Design review of an antibody Fv against an S-adenosyl-L-methionine methyltransferase

The binder covers a face of this methyltransferase made of helical segments and exposed loops, where acidic and basic side chains lie among small hydrophobic patches. All structures here are predicted, and every binding outcome is computed from those models rather than measured.

Target sequence: MITRLDLFIDRMVSQRACLDYAIAETAGMSGPVFELGLGNGRTYHHMKHNINGRDIYVFERAVASHPDSTPPEELTILGDVRETLPAAVERFGATASLIHADLGGHNRAKNDAFARLVSPLIEPLLAVGGMMVSSDRMYFDSLREMPLPPDAVEGRCFIYRRDA

Starting Fv: VH: QVQLVESGGGVVQPGRSLRLSCAASGFTVSDYNIHWVRQAPGKGLEWVALIKPNGDNKYYADSVKGRFTISRDNSKNTVYLQVNTLRAEDTALYYCARTGYSPGGQRIYGLAYWGQGTLVTVSS VL: QSVLTQPPSVSAAPGQMVTISCSGSSSILEELDISWYQHLPGTAPKLLIYDNSKRPSGIPDRFSGSKSGTSVTLGITGLQTGDEADYYCGTALLRKNPGVFGGGTKLTVL

Folding the sequences together gives this model.
Amino acid sequence: MITRLDLFIDRMVSQRACLDYAIAETAGMSGPVFELGLGNGRTYHHMKHNINGRDIYVFERAVASHPDSTPPEELTILGDVRETLPAAVERFGATASLIHADLGGHNRAKNDAFARLVSPLIEPLLAVGGMMVSSDRMYFDSLREMPLPPDAVEGRCFIYRRDA
Amino acid sequence: QVQLVESGGGVVQPGRSLRLSCAASGFTVSDYNIHWVRQAPGKGLEWVALIKPNGDNKYYADSVKGRFTISRDNSKNTVYLQVNTLRAEDTALYYCARTGYSPGGQRIYGLAYWGQGTLVTVSS
Amino acid sequence: QSVLTQPPSVSAAPGQMVTISCSGSSSILEELDISWYQHLPGTAPKLLIYDNSKRPSGIPDRFSGSKSGTSVTLGITGLQTGDEADYYCGTALLRKNPGVFGGGTKLTVL
Repeated sequence: MITRLDLFIDRMVSQRACLDYAIAETAGMSGPVFELGLGNGRTYHHMKHNINGRDIYVFERAVASHPDSTPPEELTILGDVRETLPAAVERFGATASLIHADLGGHNRAKNDAFARLVSPLIEPLLAVGGMMVSSDRMYFDSLREMPLPPDAVEGRCFIYRRDA
Repeated sequence: QVQLVESGGGVVQPGRSLRLSCAASGFTVSDYNIHWVRQAPGKGLEWVALIKPNGDNKYYADSVKGRFTISRDNSKNTVYLQVNTLRAEDTALYYCARTGYSPGGQRIYGLAYWGQGTLVTVSS
Repeated sequence: QSVLTQPPSVSAAPGQMVTISCSGSSSILEELDISWYQHLPGTAPKLLIYDNSKRPSGIPDRFSGSKSGTSVTLGITGLQTGDEADYYCGTALLRKNPGVFGGGTKLTVL
């Protein structure tokens, strides 16, 4: 029987598998990594320990993560992503090697509407060859949706790549 | 355009085996989830098996696990379902199906493309 | 016990509206995105709705889907005799299964 714990595990396994794939695929790149949404910091902690030589900037309204998963102040961008993402375009340009987003809440329809809103704000940040990983379906003009790695459940996590 | 054609069904005795084929055209079979779905007489649709792109991950319904094997031959653009140790309850019309795209060109995980099915009858 | 439960049958007259439910635990359904399929006699199933409420190209807007709490619903307005079919909800968002369907609902157009 399918349980709430099973569904939670499916989501976490999918998220980790997609992150691991994207980390490996972008390992030759030097551009920054953007973590959109921090929460308790589980995915930030994972990326911090599996990414070498790239700064990970965290975008969040307020930091409430576990102390071991709290980013340094100089790598923390506080505010509403609808404002901080355009500002990041001005600051960084199209240099991000990897962008991860987990911005949704409980309401799936609100999550989809928000994904439609922020997709054009995220897209200009990504370098050529860079990848974007999202817990929600995104709506990019030119990024290619990638097949998922073996352990990921399709529809639970999404991967995109900028080819040009 | 996108087409899936099943074959290999037939009438067999219990305990025997068949290999079902799903020949794909208009797309590269290794780029998509390919599913097998069956419908027994008087019954609803049952999801039976899945083979994922790259990495060759395979999943089965509990009702067929250990007896059925899904596989893919990329050179022939074809997915197979080996159905072993057949039982009367395996009598069904077997469809292969593929996931689709949204109007905006993004992948969706609903089964948008279906073949017409191949009939397996298990009778003593 | 099925994850997704549908009524066995519904009926309505031509021109009327029907709804078909797909039920389950609200905490489980919150994690699932539901697709709807039409299965006309003698044909392959046809995708009507994906992601709870979205229509693929070629599906008229008289078919609609919604999801609220424990209720996932397919709506059909302007009912036609050609809509007489079996209707299934389903999801493939499962790690250890290829996917699940509801039990199906037979729509009779009277």

Numbering is sequential along each chain and follows no antibody scheme. Binder residues carry VH or VL, and residues without a prefix belong to the target. At the start, VH lies against the loops around R137, E145, P150 and E154. VL covers the N-terminal stretch from I2 to R11 and also reaches R108, R137 and R156. Each trial is built on the parent, the best design up to that point, and compared with it.

Trial 1. Consider VH R107F, in CDR-H3, which is predicted to improve binding. The arginine holds R137 and E145 through hydrogen bonds from its backbone. Phenylalanine keeps those bonds and lays its ring against E145, M146 and P147, while VL L93 gains contact with V153. The gain probably comes from covering this partly nonpolar patch, for which a flat ring is better suited than a flexible, charged chain. The substitution is carried forward.

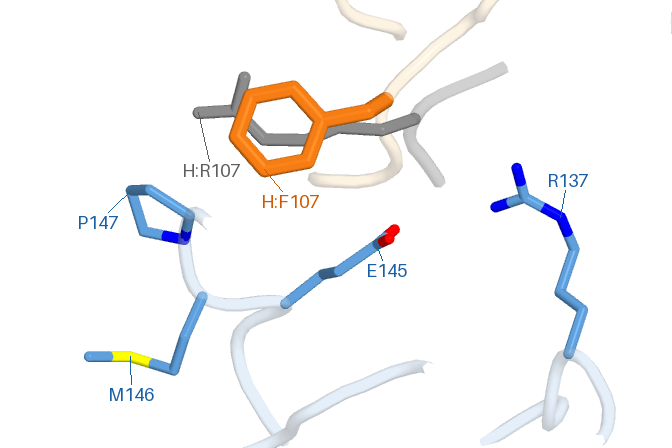
VH R107F beside R137, E145, M146 and P147, with the old side chain in gray, the new one in orange and target residues in blue. These views use one predicted model apiece and draw its polar contacts as dashes; a bond that most other predictions lack is treated as absent in the text.

Trial 2. For VH K52R/VL L93P/VL L94G, the predicted call is enhanced binding. In CDR-H2, arginine repeats the lysine's salt bridge with E154 and hydrogen bond to the A152 backbone. In CDR-L3, VL P93 only grazes V153, and VL G94 gives up the leucine's contact with I2. Other residues move in: VL N97 meets I2, VL R95 reaches V13, and VH G105 forms a main-chain hydrogen bond with E145. Proline and glycine may let CDR-L3 settle differently, but no single substitution can take the credit. All three enter the parent.

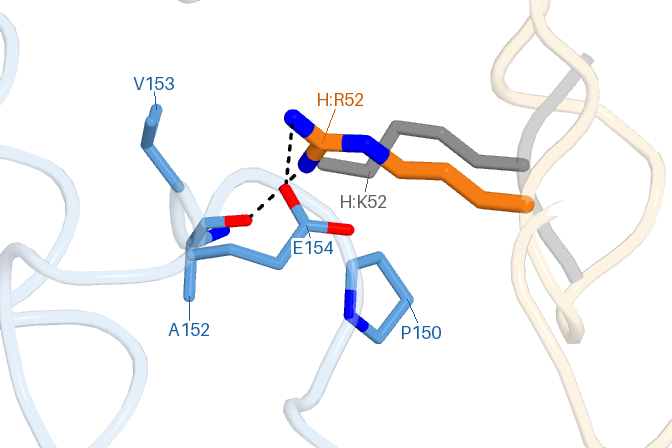
VH K52R with target residues P150, A152, V153 and E154.

Trial 3. With VH G105K/VL R95G, predicted affinity drops sharply. Lysine at VH 105, in CDR-H3, loses the glycine's main-chain bond to E145 and only brushes that residue. Glycine at VL 95 has a backbone hydrogen bond to D10 but nothing to replace the arginine's contacts with V13 and V153. VH Y109 gains contact with R137, evidently without making up the loss. Either substitution could be responsible, and the parent is unchanged.

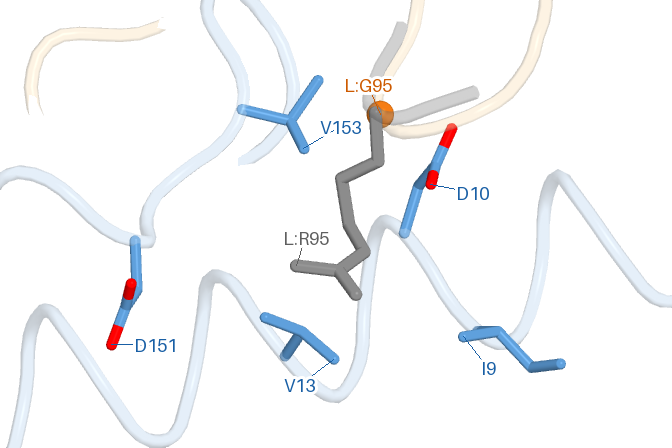
VL R95G with target residues I9, D10, V13, D151 and V153.

Trial 4. After VH G105D/VL I28M/VL D51A, the Fv is expected to bind more loosely. Aspartate at VH 105 loses the bond to E145, methionine in CDR-L1 leaves I2 and only skims L7, and alanine in CDR-L2 removes the salt bridge to R137. The Fv moves on the target, so VH N33 and VH R52 lose their bonds to E154 and VH F107 its backbone bond to E145. New contacts with P147, R108 and R156 do not compensate. The loss is spread too widely to assign, and the variant is dropped.

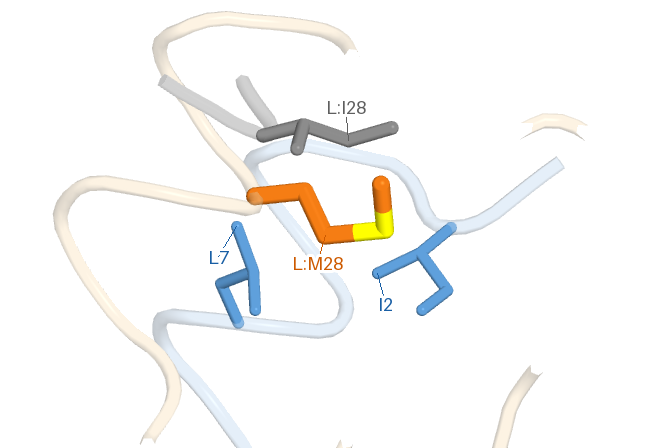
VL I28M with target residues I2 and L7.

Trial 5. In the VH F107M variant, the modelled association with the target is weaker than in the parent. Methionine retains the backbone bonds to R137 and E145 and still leans on E145, but it loses P147. The bond from VH G105 to E145 also disappears. Together with trial 1, this suggests that hydrophobicity alone is not enough and that the site prefers a rigid ring reaching the proline. Phenylalanine stays.

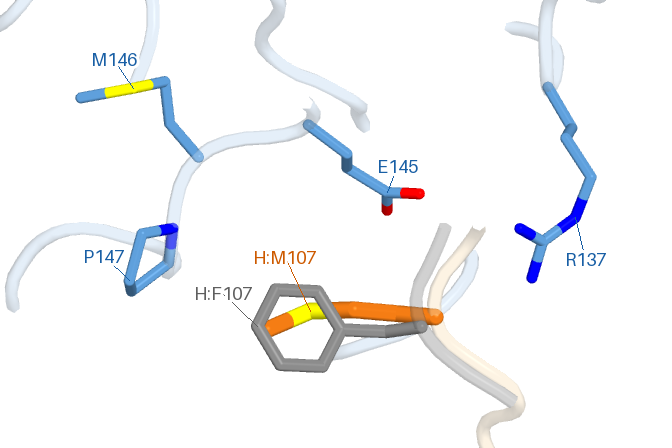
VH F107M with target residues R137, E145, M146 and P147.

Trial 6. Against the parent, VH N33H/VH G105K/VL K54W ranks far lower for predicted binding. In the parent, VH N33 in CDR-H1 hydrogen-bonds to E154, and VH G105 to the E145 backbone. VL K54 in CDR-L2 bonds to Y139, although it sits near the like charges of R116 and R137. The variant cannot be placed reliably on the target, so its contacts are unknown. Each new side chain is larger, which makes crowding plausible but unproven. None is kept.

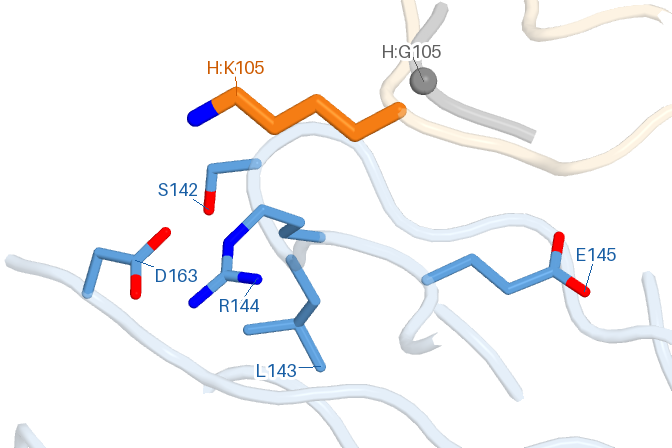
VH G105K with target residues S142, L143, R144, E145 and D163.

Trial 7. Consider VH N33D/VH Y109V/VL R95Y, which is predicted to worsen binding greatly. Again the model yields no dependable complex. Aspartate would put a negative charge beside E154, where the asparagine makes a hydrogen bond. Valine removes a CDR-H3 tyrosine that bonds to E145 and rests against E154, and the new VL tyrosine replaces an arginine lying along D10, V13 and V153. Charge repulsion and lost packing are both reasonable suspects. The parent stands.

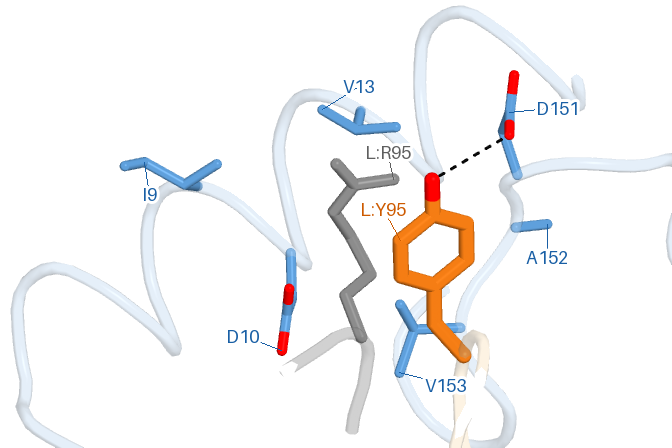
VL R95Y with target residues I9, D10, V13, D151, A152 and V153.

Trial 8. For VL E31D, in CDR-L1, the predicted call is reduced binding. Aspartate keeps the glutamate's contact with L7 and salt bridge with R11, and it adds a backbone hydrogen bond to R108. These contacts do not explain the decline, though a side chain shorter by one methylene may reach the same partners with poorer geometry. Glutamate is retained.

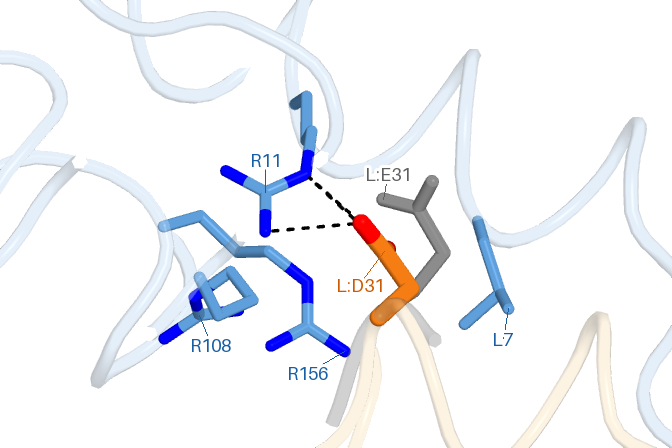
VL E31D with target residues L7, R11, R108 and R156.

Trial 9. With VH Y101I, predicted affinity rises. Neither side chain at this CDR-H3 position makes lasting contact with the target, so any benefit is presumably indirect, perhaps through the shape of the loop. The main-chain bond from VH G105 to E145 is lost, which implies that a design can do without it and that it may not account for the earlier declines. Isoleucine joins the parent.

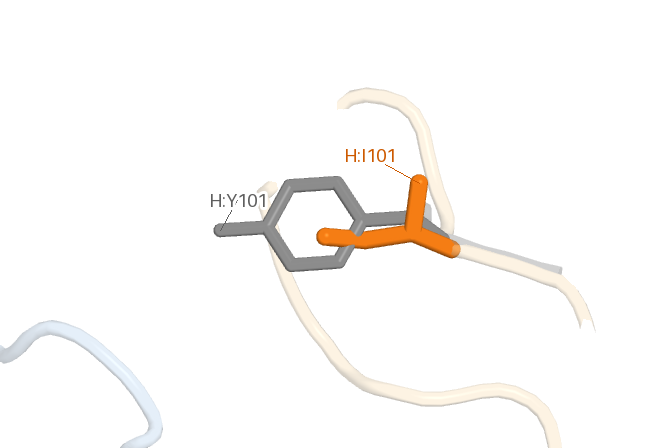
VH Y101I, with no target residue close enough to be drawn.

Trial 10. After VH P53A, the Fv is expected to bind about as before. This CDR-H2 position stays clear of the target with either residue, even though its neighbor VH R52 engages E154. The loop apparently does not depend on the proline's rigidity. With nothing gained, the parent keeps proline.

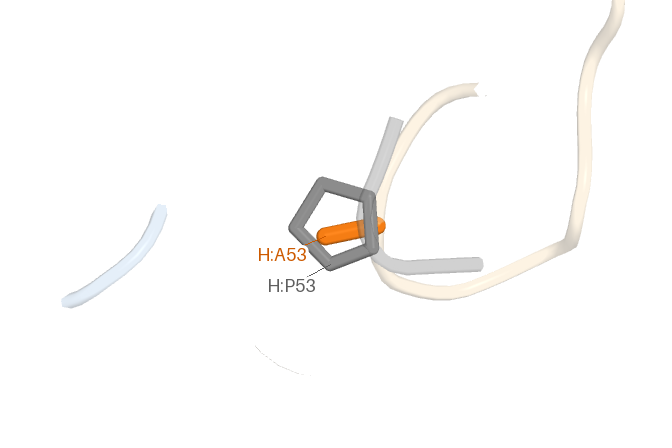
VH P53A, with no target residue close enough to be drawn.

Trial 11. In the VH Y109A variant, modelled binding is far weaker than in the parent. The tyrosine lies against E154 and G155, and once it is cut back to a methyl group the complex can no longer be predicted with confidence. Because glycine has no side chain, G155 offers exposed backbone that a broad ring can cover. This single substitution suggests that VH Y109 anchors the interface, and its removal could be enough to explain trial 7. Tyrosine stays.

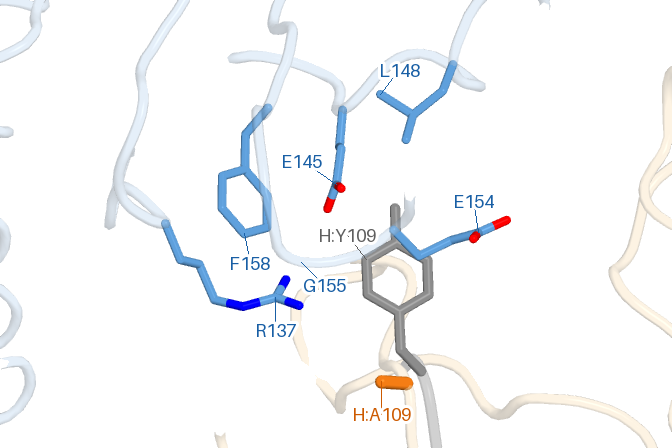
VH Y109A with target residues R137, E145, L148, E154, G155 and F158.

Trial 12. Compared with the parent, VH Y109N/VL E30T/VL P93W ranks far lower for predicted binding. No trustworthy binding arrangement emerges. In the parent, VL E30 only grazes H106 and R108, and VL P93 only grazes V153 and E154. Losing the VH 109 ring is the likeliest cause given trial 11, although a bulky tryptophan in CDR-L3 could add to the damage. The variant is set aside.

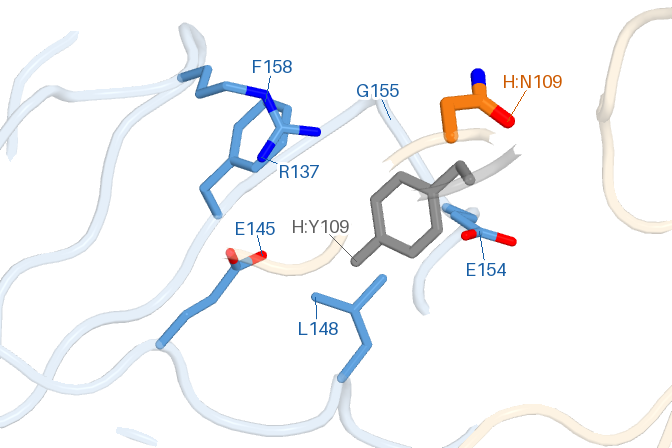
VH Y109N with target residues R137, E145, L148, E154, G155 and F158.

Trial 13. Consider VH F107Y/VL E31L/VL G94A, which is predicted to weaken binding severely. Tyrosine reproduces the phenylalanine's contacts, and alanine, like glycine, only brushes D10 and V153. Leucine still meets L7 but cannot form the salt bridge with R11. VH N57 also loses its bond to the P150 backbone, while VL S27 gains a backbone bond to R4. The missing charge is the most visible suspect, and trial 8 shows that VL 31 is sensitive, but the added hydroxyl and methyl are not cleared. The parent remains.

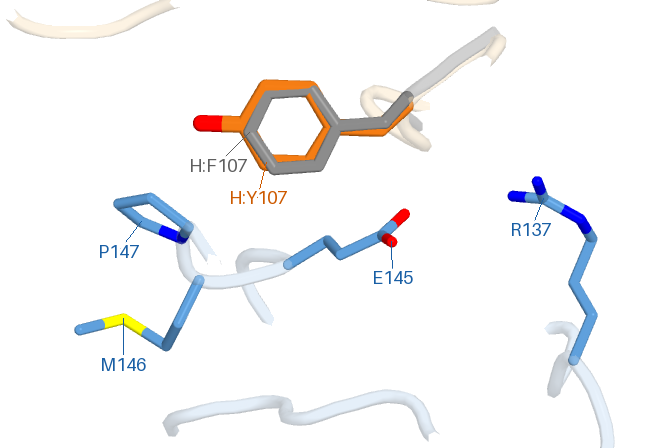
VH F107Y with target residues R137, E145, M146 and P147.

Trial 14. For VH Y32F/VL A92P, the predicted call is stronger binding. VH 32, in CDR-H1, has no persistent contact before or after. The new proline in CDR-L3 only just reaches R156, but its neighbor VL P93 now presses against E154 and makes a backbone hydrogen bond to R156. Consecutive prolines may hold the loop in a shape that fits this segment, though a contribution from VH Y32F cannot be excluded. Both are carried forward.

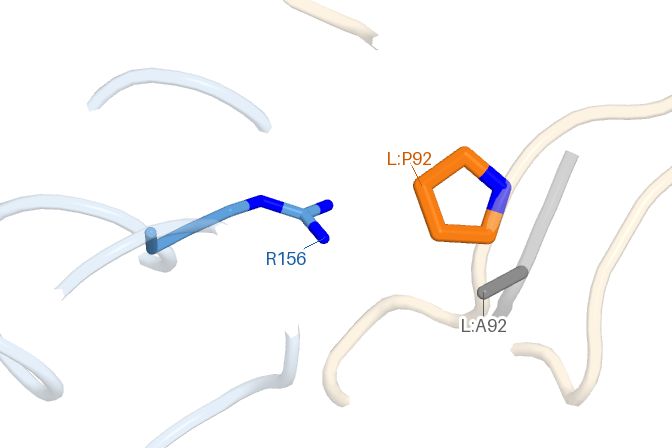
VL A92P with target residue R156.

Trial 15. With VL L29I, predicted affinity goes up. Neither isomer at this CDR-L1 position engages the target consistently, and the only contact change is that VL S27 leaves R4. The contacts do not explain the gain, which might reflect how a beta-branched side chain supports the loop. Isoleucine is adopted.

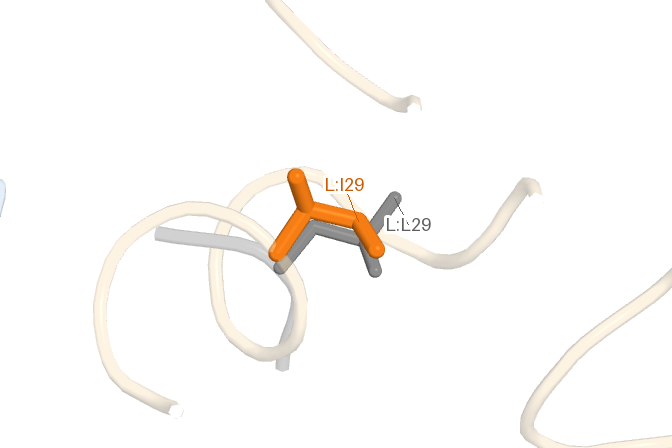
VL L29I, with no target residue close enough to be drawn.

Trial 16. After VL R95G, the Fv is expected to bind much as the parent does. Glycine keeps the backbone hydrogen bond to D10 and gives up the arginine's side-chain contacts with I9, D10, V13 and V153. Extensive as they look, those contacts seem to contribute little on balance. This points toward VH G105K as the cause of the drop in trial 3, although the parent has changed since then. The arginine is left in place.

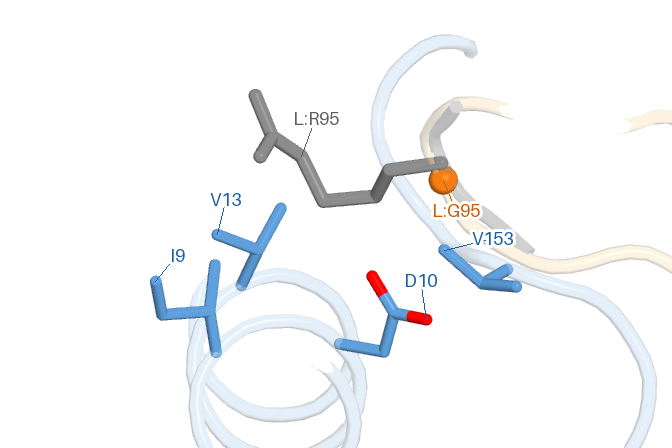
VL R95G with target residues I9, D10, V13 and V153.

Trial 17. In the VH G105K/VH Y109F/VL I28L variant, the modelled interaction is weaker than in the parent. Lysine, like glycine, only skims E145, and leucine keeps the contact with I2. Phenylalanine still covers E154 and G155 and also reaches F158, while VL S27 regains R4 and VL K96 forms a salt bridge with D6. These additions do not account for a decline. Every variant that replaces VH G105 fares worse, so CDR-H3 may need glycine's conformational freedom, but that substitution is never tested alone. The variant is not kept.

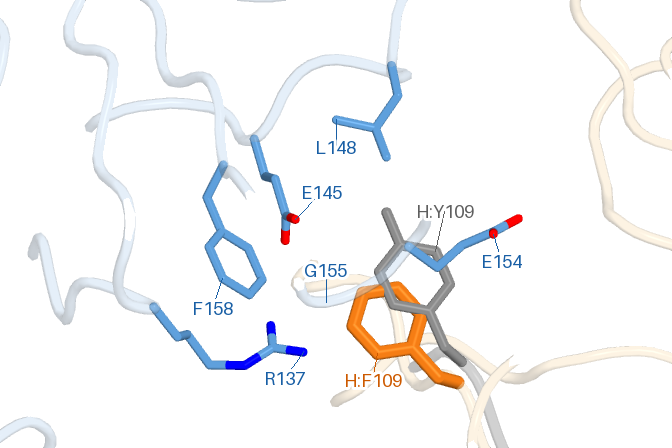
VH Y109F with target residues R137, E145, L148, E154, G155 and F158.

The best design overall comes from trial 15. It carries VH Y32F/K52R/Y101I/R107F and VL L29I/A92P/L93P/L94G. Its interface is modelled with confidence, and it is predicted to bind far better than the starting Fv.

Final Fv: VH: QVQLVESGGGVVQPGRSLRLSCAASGFTVSDFNIHWVRQAPGKGLEWVALIRPNGDNKYYADSVKGRFTISRDNSKNTVYLQVNTLRAEDTALYYCARTGISPGGQFIYGLAYWGQGTLVTVSS VL: QSVLTQPPSVSAAPGQMVTISCSGSSSIIEELDISWYQHLPGTAPKLLIYDNSKRPSGIPDRFSGSKSGTSVTLGITGLQTGDEADYYCGTPPGRKNPGVFGGGTKLTVL

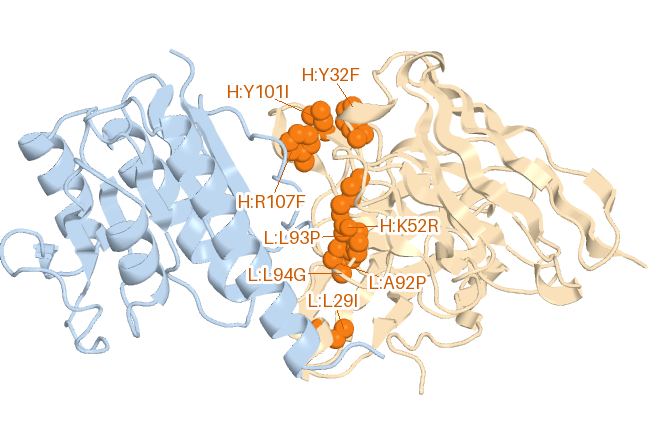
The whole final complex, with the target in pale blue, the binder in pale orange and the side chains that differ from the start as orange spheres.

The predictions favor a binder that puts aromatic rings on the target's loops. The clearest evidence is for phenylalanine at VH 107, across E145, M146 and P147, and tyrosine at VH 109, over E154 and G155. The best model surrounds E154 with a hydrogen bond from VH N33 and a salt bridge from VH R52, and pairs R137 with the acidic VL D51, although these roles are not tested individually. On the N-terminal side, the predictions favor glutamate at VL 31, against L7, even though its salt bridge with R11 is absent from the final model. They also favor loop residues with little direct contact: isoleucine at VH 101 and VL 29 and, as parts of combined substitutions, prolines at VL 92 and 93. VH 53 tolerates alanine, and VL 95 tolerates glycine.

The models argue against a small side chain at VH 109, a flexible one at VH 107 and a shorter acid at VL 31. Less firmly, they argue against removing the charge at VL 31, placing an acid beside E154 or replacing VH G105. Extra contacts alone are a poor guide to predicted binding on this surface.